Mutating a minibinder against a bacterial phosphoesterase

The target is a bacterial phosphoesterase.

Target sequence: MIKVGLLSDTHAYWDDKYAEYFKDCDEIWHAGDIGSDLLAAKFEALKPFKAVYGNIDGQAIRLQYPKVAHFKVEDVNVMMTHIGGYPGRYNPEIRKELYDTRPNLFISGHSHILKVVFDRSLKCLHMNPGAAGKSGFHQVRTLLRFVIEGKDIKDLEVIELGNRAL

Starting minibinder: QDRILSLEMVVELDERRALLILRDKSGNGVYYVILFEGSAAELELETSDIEKVVEFVREKVFR

In silico complex, binder last:
């Protein structure tokens, strides 16, 4: 089984709690808007790291990570992209690729809205981990952790980080 | 004040709103029902009583 730590939208804010809560994970996945190559380097030094770039990411990050990532973990096919939308409202720019690929797990960020929804037509679990950084108008910082075992995606945990705004 | 919460259930209300039913892993047995609407999250119910959670969800979904 593979333990995954998933986050998004760090916006150049490093929090030692990312390392703390992901220390027992096998891999870290970042759904984009990393914010700086320094942050990317910190994640790379911690664990095997999979990421996509987001709309705020500069050239260094865009050269290092793809816009859309496709990968397989055990029997789970994953598609990850920053501006992906959600079931019923997928981003038109990636919708054809999504339907052609038909992943088991589709991950996006960008909206800063925590979402976990099963798309019955694609037989695909959609996740958005919400925002982990301090930037934006959202009230809650979140991380996700979960387990992949064979074809199963299980033991999903929401880590609600404390109040970012005093 | 960080919390590690098991996601027990997601209830989609419509395109913009969902209820997340979360449980504290610390063993205190408390359920949190959080309404997500757009970029906002609002605590709707905090209880150790699973029957209150079930009733709240039913009223929100089937009323």
């Amino acid at each position: 089984m593979i333990k995954v730590g998933l986050l998004s939208d760090t916006h150049a804010y490093w929090d030692d709690k990312y390392a703390e809560y992901f220390k027992d994970c096998d891999e870290i996945w970042h759904a984009g808007d990393i914010g700086s190559d320094l942050l990317a380097a910190k994640f790379e030094a911690l664990k095997p790291f999979k990421a996509v770039y987001g709309n705020i990411d500069g050239q260094a990050i865009r050269l290092q990570y793809p816009k859309v990532a496709h990968f397989k973990v055990e029997d789970v096919n994953v598609m990850m992209t920053h501006i992906g939308g959600y079931p019923g409202r997928y981003n038109p720019e990636i919708r054809k690729e999504l339907y052609d690929t038909r992943p088991n797990l589709f991950i996006s960020g960008h909206s800063h809205i925590l979402k976990v929804v099963f798309d019955r037509s694609l037989k695909c679990l959609h996740m958005n981990p919400g925002a982990a950084g301090k930037s934006g108008f959202h009230q809650v910082r979140t991380l996700l952790r979960f387990v992949i075992e064979g074809k199963d995606i299980k033991d999903l945990e929401v880590i609600e980080l404390g109040n970012r705004a005093l | 004040q960080d919390r590690i919460l098991s996601l027990e259930m997601v209830v989609e209300l419509d395109e913009r709103r969902a209820l997340l039913i979360l449980r504290d892993k610390s063993g205190n047995g408390v359920y949190y029902v959080i309404l997500f609407e757009g970029s906002a999250a609002e605590l709707e119910l905090e209880t150790s009583d699973i029957e209150k959670v079930v009733e709240f969800v039913r009223e929100k979904v089937f009323r």

Every structure and every effect on binding described here is predicted by computer, not measured.

1. The first candidate is D2I, which swaps an acidic loop residue near the binder's N-terminus for a hydrophobic one. The starting design is the current lead, and since it cannot be placed reliably on the target, D2 has no contacts to report. Computed binding goes down. The mutant's placement is just as uncertain, so the structures offer no explanation.

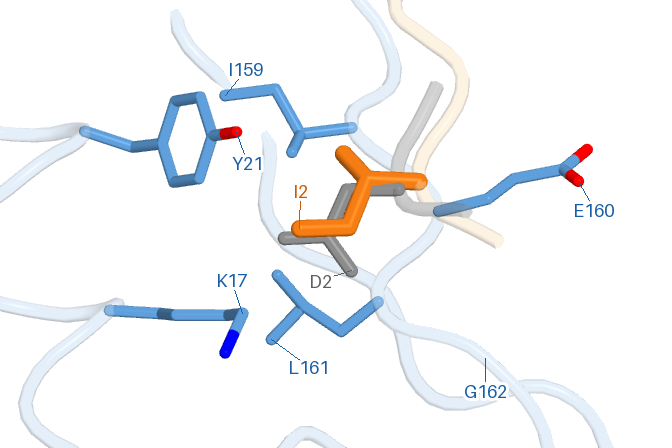
D2I beside target K17, Y21 and L161, with the old side chain in gray, the new one in orange and target residues in blue. These views use one predicted model apiece and draw its polar contacts as dashes; some don't hold up in repeat predictions, and the text doesn't count them.

2. R3E/L22M reverses a charge on the binder's first strand and puts a more flexible hydrophobic residue on its second. Neither original residue has a known partner. The pair is predicted to be damaging. No dependable binding mode appears, and the two effects cannot be separated.

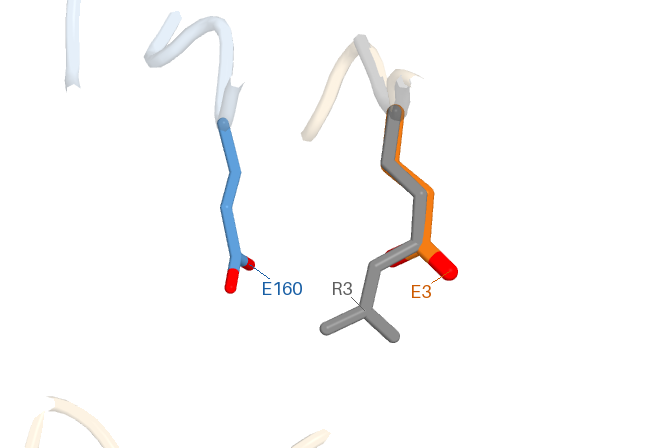
R3E on the binder, shown with target E160.

3. D2N/K25Y neutralizes two charged loop residues, both without established contacts, using an amide and an aromatic ring. This candidate underperforms in silico. Its position on the target is unresolved, and either mutation could be responsible.

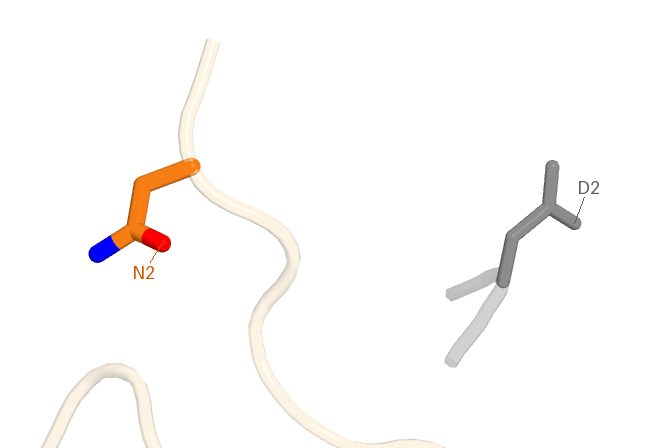
D2N, with the old binder overlaid on the new pose and no target residue near enough to draw.

4. R3P/K25F replaces two basic residues, whose partners are likewise unknown, with proline and phenylalanine. The modelled interaction gets weaker, and there are still no contacts to trust. Proline lacks a backbone NH and often disrupts strands, which is one possible cause.

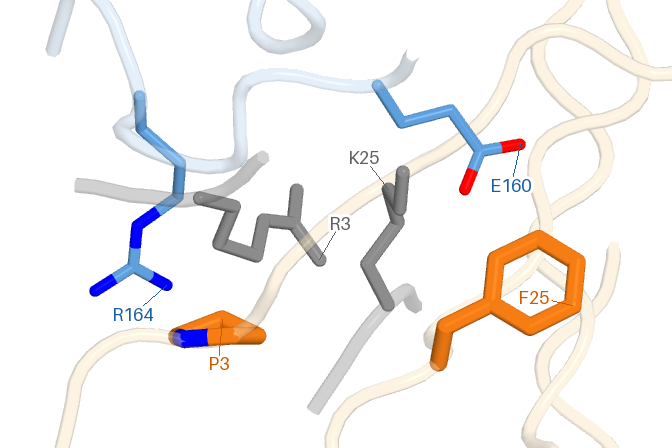
R3P/K25F near target E160 and R164, with the old binder overlaid on the new pose.

5. D2S/F36V shrinks both the loop aspartate and an aromatic residue on the binder's third strand. Neither has a defined role at the interface in the current lead. The result is a poorer predicted binder, placed too uncertainly to show why.

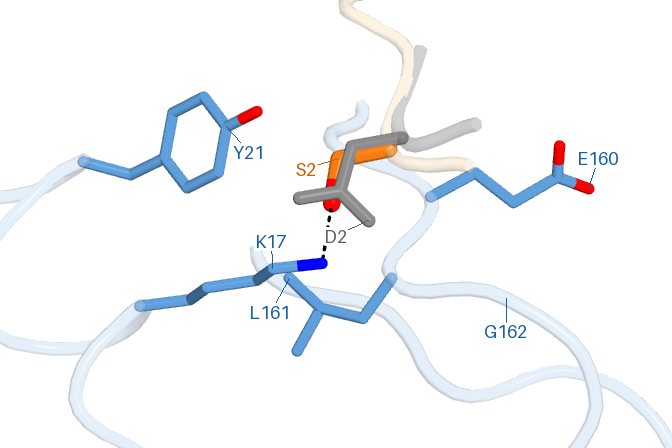
D2S among target K17, Y21, E160, L161 and G162.

6. D2M/K25H brings methionine and histidine to the two loop positions, where the original charges have no assigned partners. Computed binding falls. Again no convincing complex forms, leaving the drop unexplained.

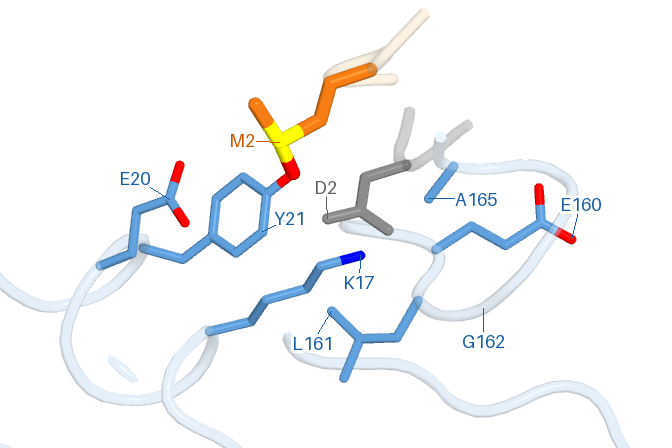
D2M with nearby target residues, including K17, E20, Y21 and L161.

7. I4A/F36I trims a side chain on the first strand and trades the third strand's phenylalanine for isoleucine. What the old residues touch is unknown. The candidate underperforms the current lead in silico and finds no clear site. Lost hydrophobic bulk might matter, either within the fold or against the target.

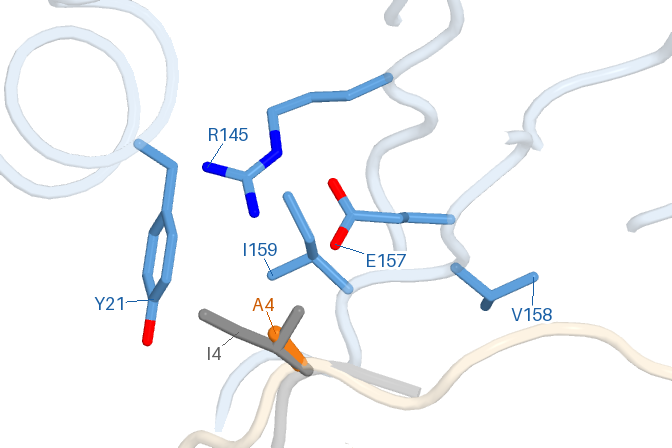
I4A alongside target Y21, R145, E157, V158 and I159.

8. E12D/L20V shortens two strand residues by a carbon each, keeping one acidic and the other hydrophobic. Neither starts with identifiable contacts. The pair is predicted to be tolerated, with computed binding about unchanged. Placement remains uncertain, and the starting design stays the current lead.

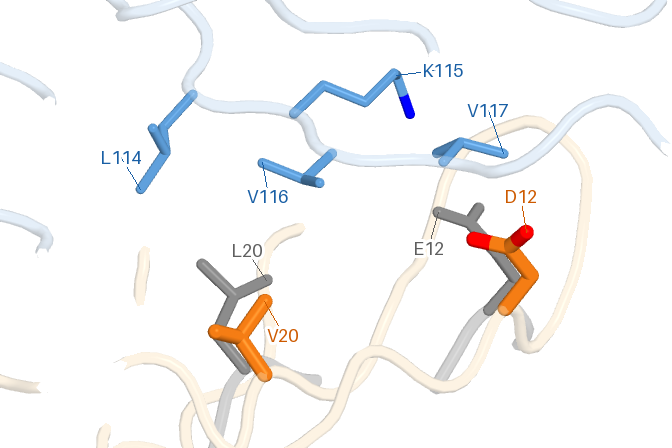
E12D/L20V next to target L114, K115, V116 and V117.

9. E12M replaces the same first-strand glutamate, still without a known partner, with an uncharged side chain of similar length. Computed binding goes up, and this becomes the current lead. The binder now takes a well-defined position, with its M12 resting against target V117. A flexible, nonpolar side chain probably suits that valine better than a carboxylate, which is costly to pull out of water. That would also explain why aspartate brings no apparent gain in candidate 8.

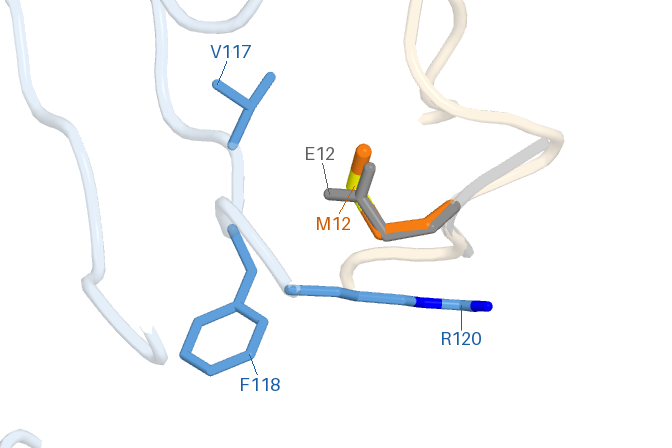
E12M near target V117, F118 and R120, with the old binder overlaid on the new pose.

10. M12F puts an aromatic ring in place of the methionine lying against target V117. The modelled interaction gets much weaker, and the binder loses its defined position. Hydrophobicity alone is evidently not enough: a rigid ring may not fit where a slender, flexible chain can. M12 stays.

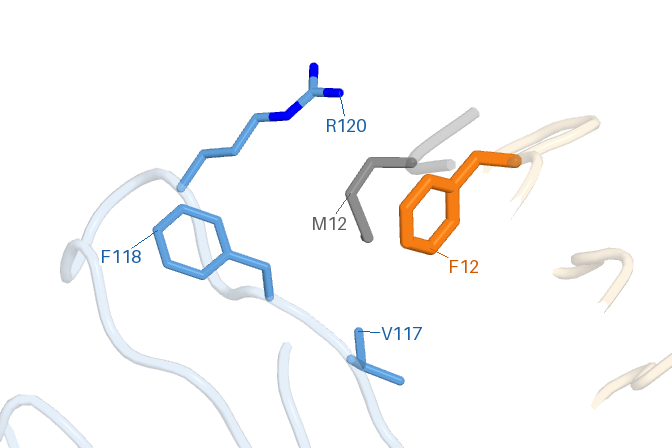
M12F beside target V117, F118 and R120.

11. Y32R/F36L alters two residues on the third strand. Binder Y32 has no consistent target contact, while F36 sits against target L114 and K115. This candidate is a better predicted binder, and both mutations carry forward. R32 forms a salt bridge with target E160, while binder R3 gives up its own salt bridge and packing there. L36 keeps the contact with target K115 but not L114. Position 32 may offer arginine a better approach to the glutamate, though the gain could also come from the leucine.

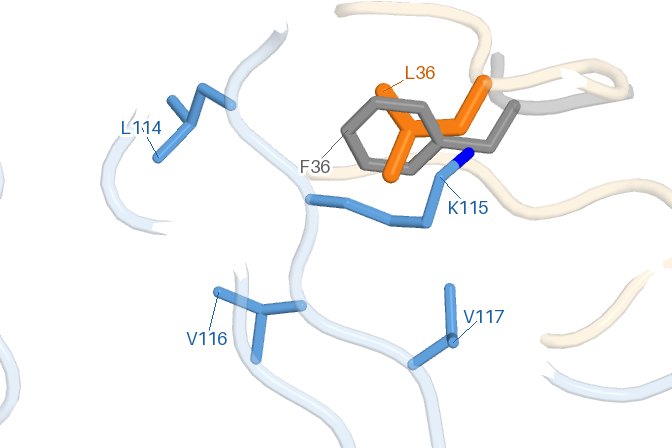
F36L with target L114, K115, V116 and V117.

12. L7A/L20K changes two binder leucines that both lean on target V116. L7 also meets target L156, through side-chain packing and a hydrogen bond between backbones. Computed binding drops sharply, and no reliable complex remains. Alanine probably leaves a gap at this hydrophobic patch, while lysine brings a charge to it. Either could be enough.

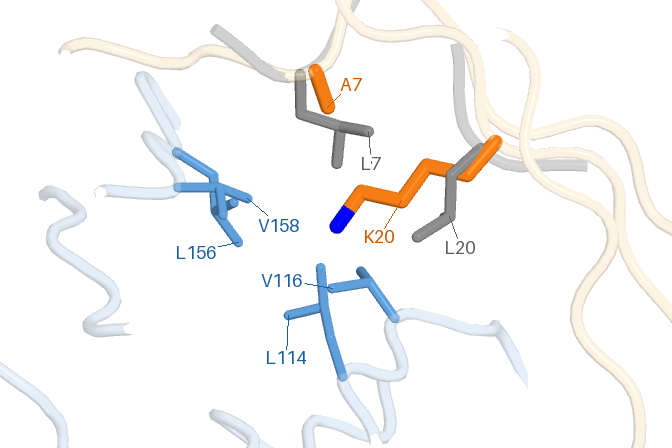
L7A/L20K overlaid on the earlier pose, with target L114, V116, L156 and V158.

13. I4K/S39N places a charge on the first strand and an amide in a loop. Binder I4 nestles against target Y21 and E157, whereas S39 only grazes target Y86 and I113. The pair is predicted to be highly damaging, and the binder can no longer be placed with confidence. Losing the isoleucine's packing is a plausible cause, but neither mutation is tested alone.

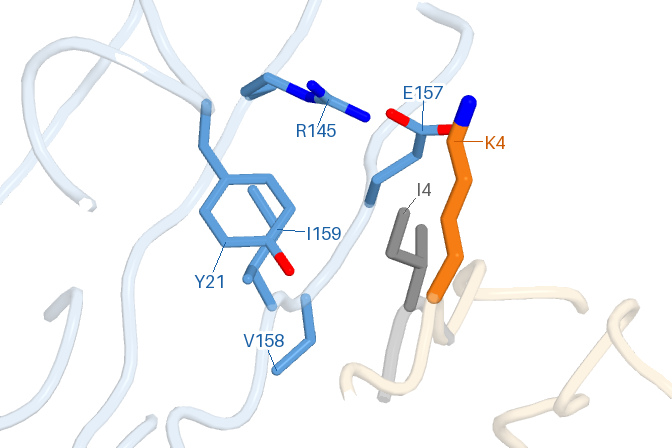
I4K overlaid on the earlier pose, near target Y21, R145, E157, V158 and I159.

14. D2F/S6A removes two polar side chains. In the current lead, D2 lies against target K17, Y21 and L161, forming a salt bridge with K17 and hydrogen bonds to Y21 and the backbone of target G162. Binder S6 only brushes target L156 and E157. This is a far poorer predicted binder, with no settled binding mode. Phenylalanine cannot reproduce the aspartate's polar bonds, which is the likelier problem, although S6A may contribute.

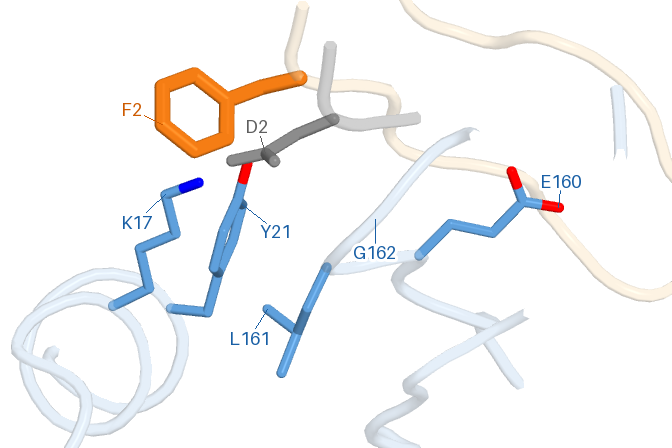
D2F among target K17, Y21, E160, L161 and G162.

15. E15G/L22R changes two residues in only light contact: binder E15, in a loop by target P87, and binder L22, on the second strand by target V158. The candidate underperforms badly in silico, and its placement becomes uncertain. Such faint contacts do not explain so large a loss. Arginine may be hard to accommodate near the valine, or glycine may loosen the binder's loop.

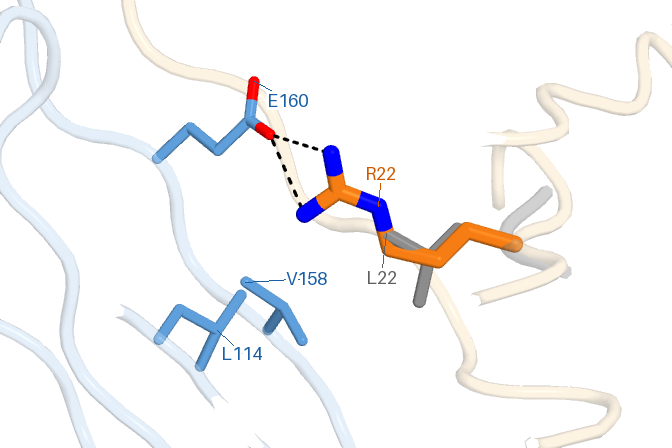
L22R near target L114, V158 and E160.

16. D2I returns, this time in a current lead where the aspartate bonds to target K17, Y21 and G162. The modelled interaction gets far weaker. Isoleucine still fits against target K17, Y21 and L161, and binder L22 even gains packing against target V158, but the salt bridge and hydrogen bonds at position 2 are gone. Because this is a single mutation that preserves packing, it strongly suggests that the site depends on the carboxylate's polar bonds.

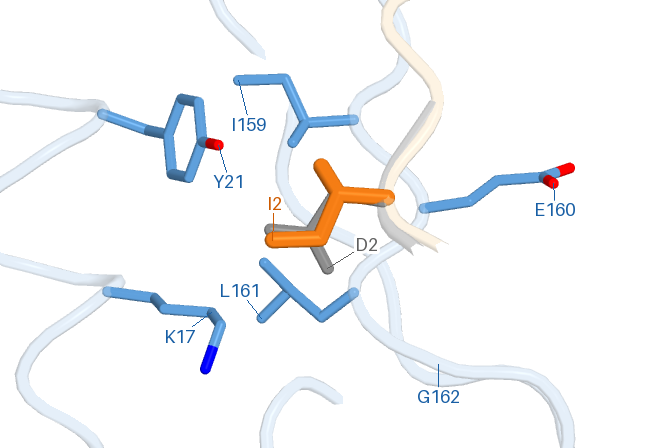
D2I with target K17, Y21, I159, E160, L161 and G162.

17. V10I/S39D enlarges a first-strand residue and makes a loop residue acidic. Binder V10 scarcely reaches target V116 and V117, and S39 skims target Y86 and I113. The pair is predicted to be advantageous and joins the current lead. I10 now presses against target V116, while D39 makes only glancing contact with target Y86, S111 and I113. The extra carbon may fill a small gap, and the acid may suit nearby target K115, but their shares are unknown.

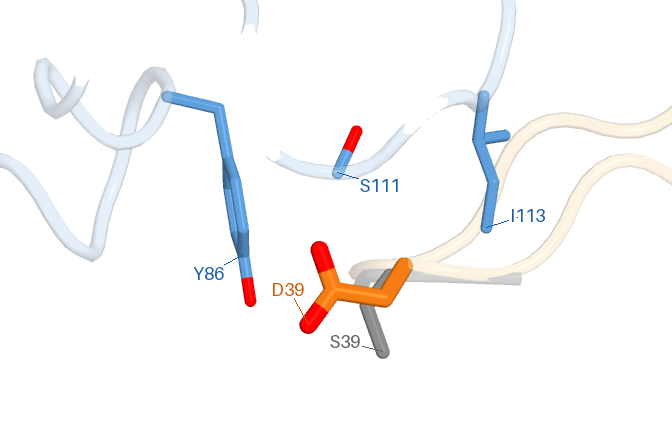
S39D beside target Y86, S111 and I113.

18. L20M/A41S replaces a leucine that contacts target V116 and adds a hydroxyl to a fourth-strand alanine at the edge of target I113 and L114. This candidate outperforms the current lead in silico, and both mutations are kept. M20 spreads across target L114, K115 and V116, while S41 remains peripheral. Elsewhere, binder L7 picks up packing against target V116 again, and binder I10 gains target V117. Methionine's longer reach is a likely reason, though a contribution from serine cannot be excluded.

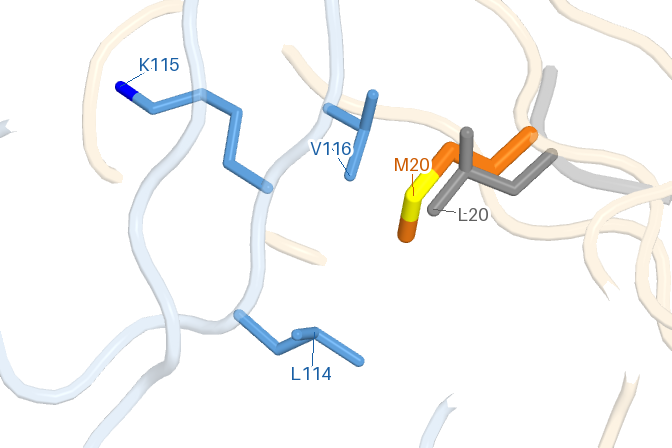
L20M alongside target L114, K115 and V116.

The best design overall is candidate 18, which carries V10I/E12M/L20M/Y32R/F36L/S39D/A41S. It is a far better predicted binder than the starting design, with a confidently modelled interface.

Final sequence: QDRILSLEMIVMLDERRALMILRDKSGNGVYRVILLEGDASELELETSDIEKVVEFVREKVFR

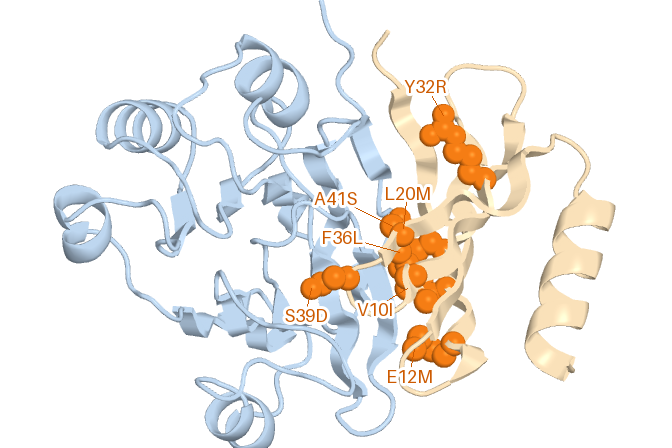
The whole final complex, with the target in pale blue, the binder in pale orange and side chains that differ from the start as orange spheres.

The predictions favor a binder that pairs a strand with the target's own. Binder R3, L5 and L7 make backbone hydrogen bonds to target E160, V158 and L156, respectively. Aliphatic side chains support this pairing, with binder I4 against target E157, and L5 and L22 against target V158.

Beside it, they favor nonpolar side chains covering the target from L114 to R120. Binder L7, I10 and M20 converge on target V116, and L36 rests on target K115. Methionine at binder position 12 is the only gain isolated by a single mutation, and in the final model it lies against target F118 and R120.

Around this core, they favor complementary charges. The best supported is binder D2, with its salt bridge to target K17 and hydrogen bonds to target Y21 and G162. In the final model, binder R32 also pairs with target E160, and binder K25 with target E157. Binder D39 now sits against target Y86 and bridges to target K115, which also hydrogen bonds to the backbone of binder G38.

The predictions argue most directly against a hydrophobic replacement for binder D2 and against phenylalanine at position 12. On the weaker evidence of paired mutations, they also discourage trimming binder I4 or L7 to alanine, or putting positive charges at binder positions 4, 20 and 22.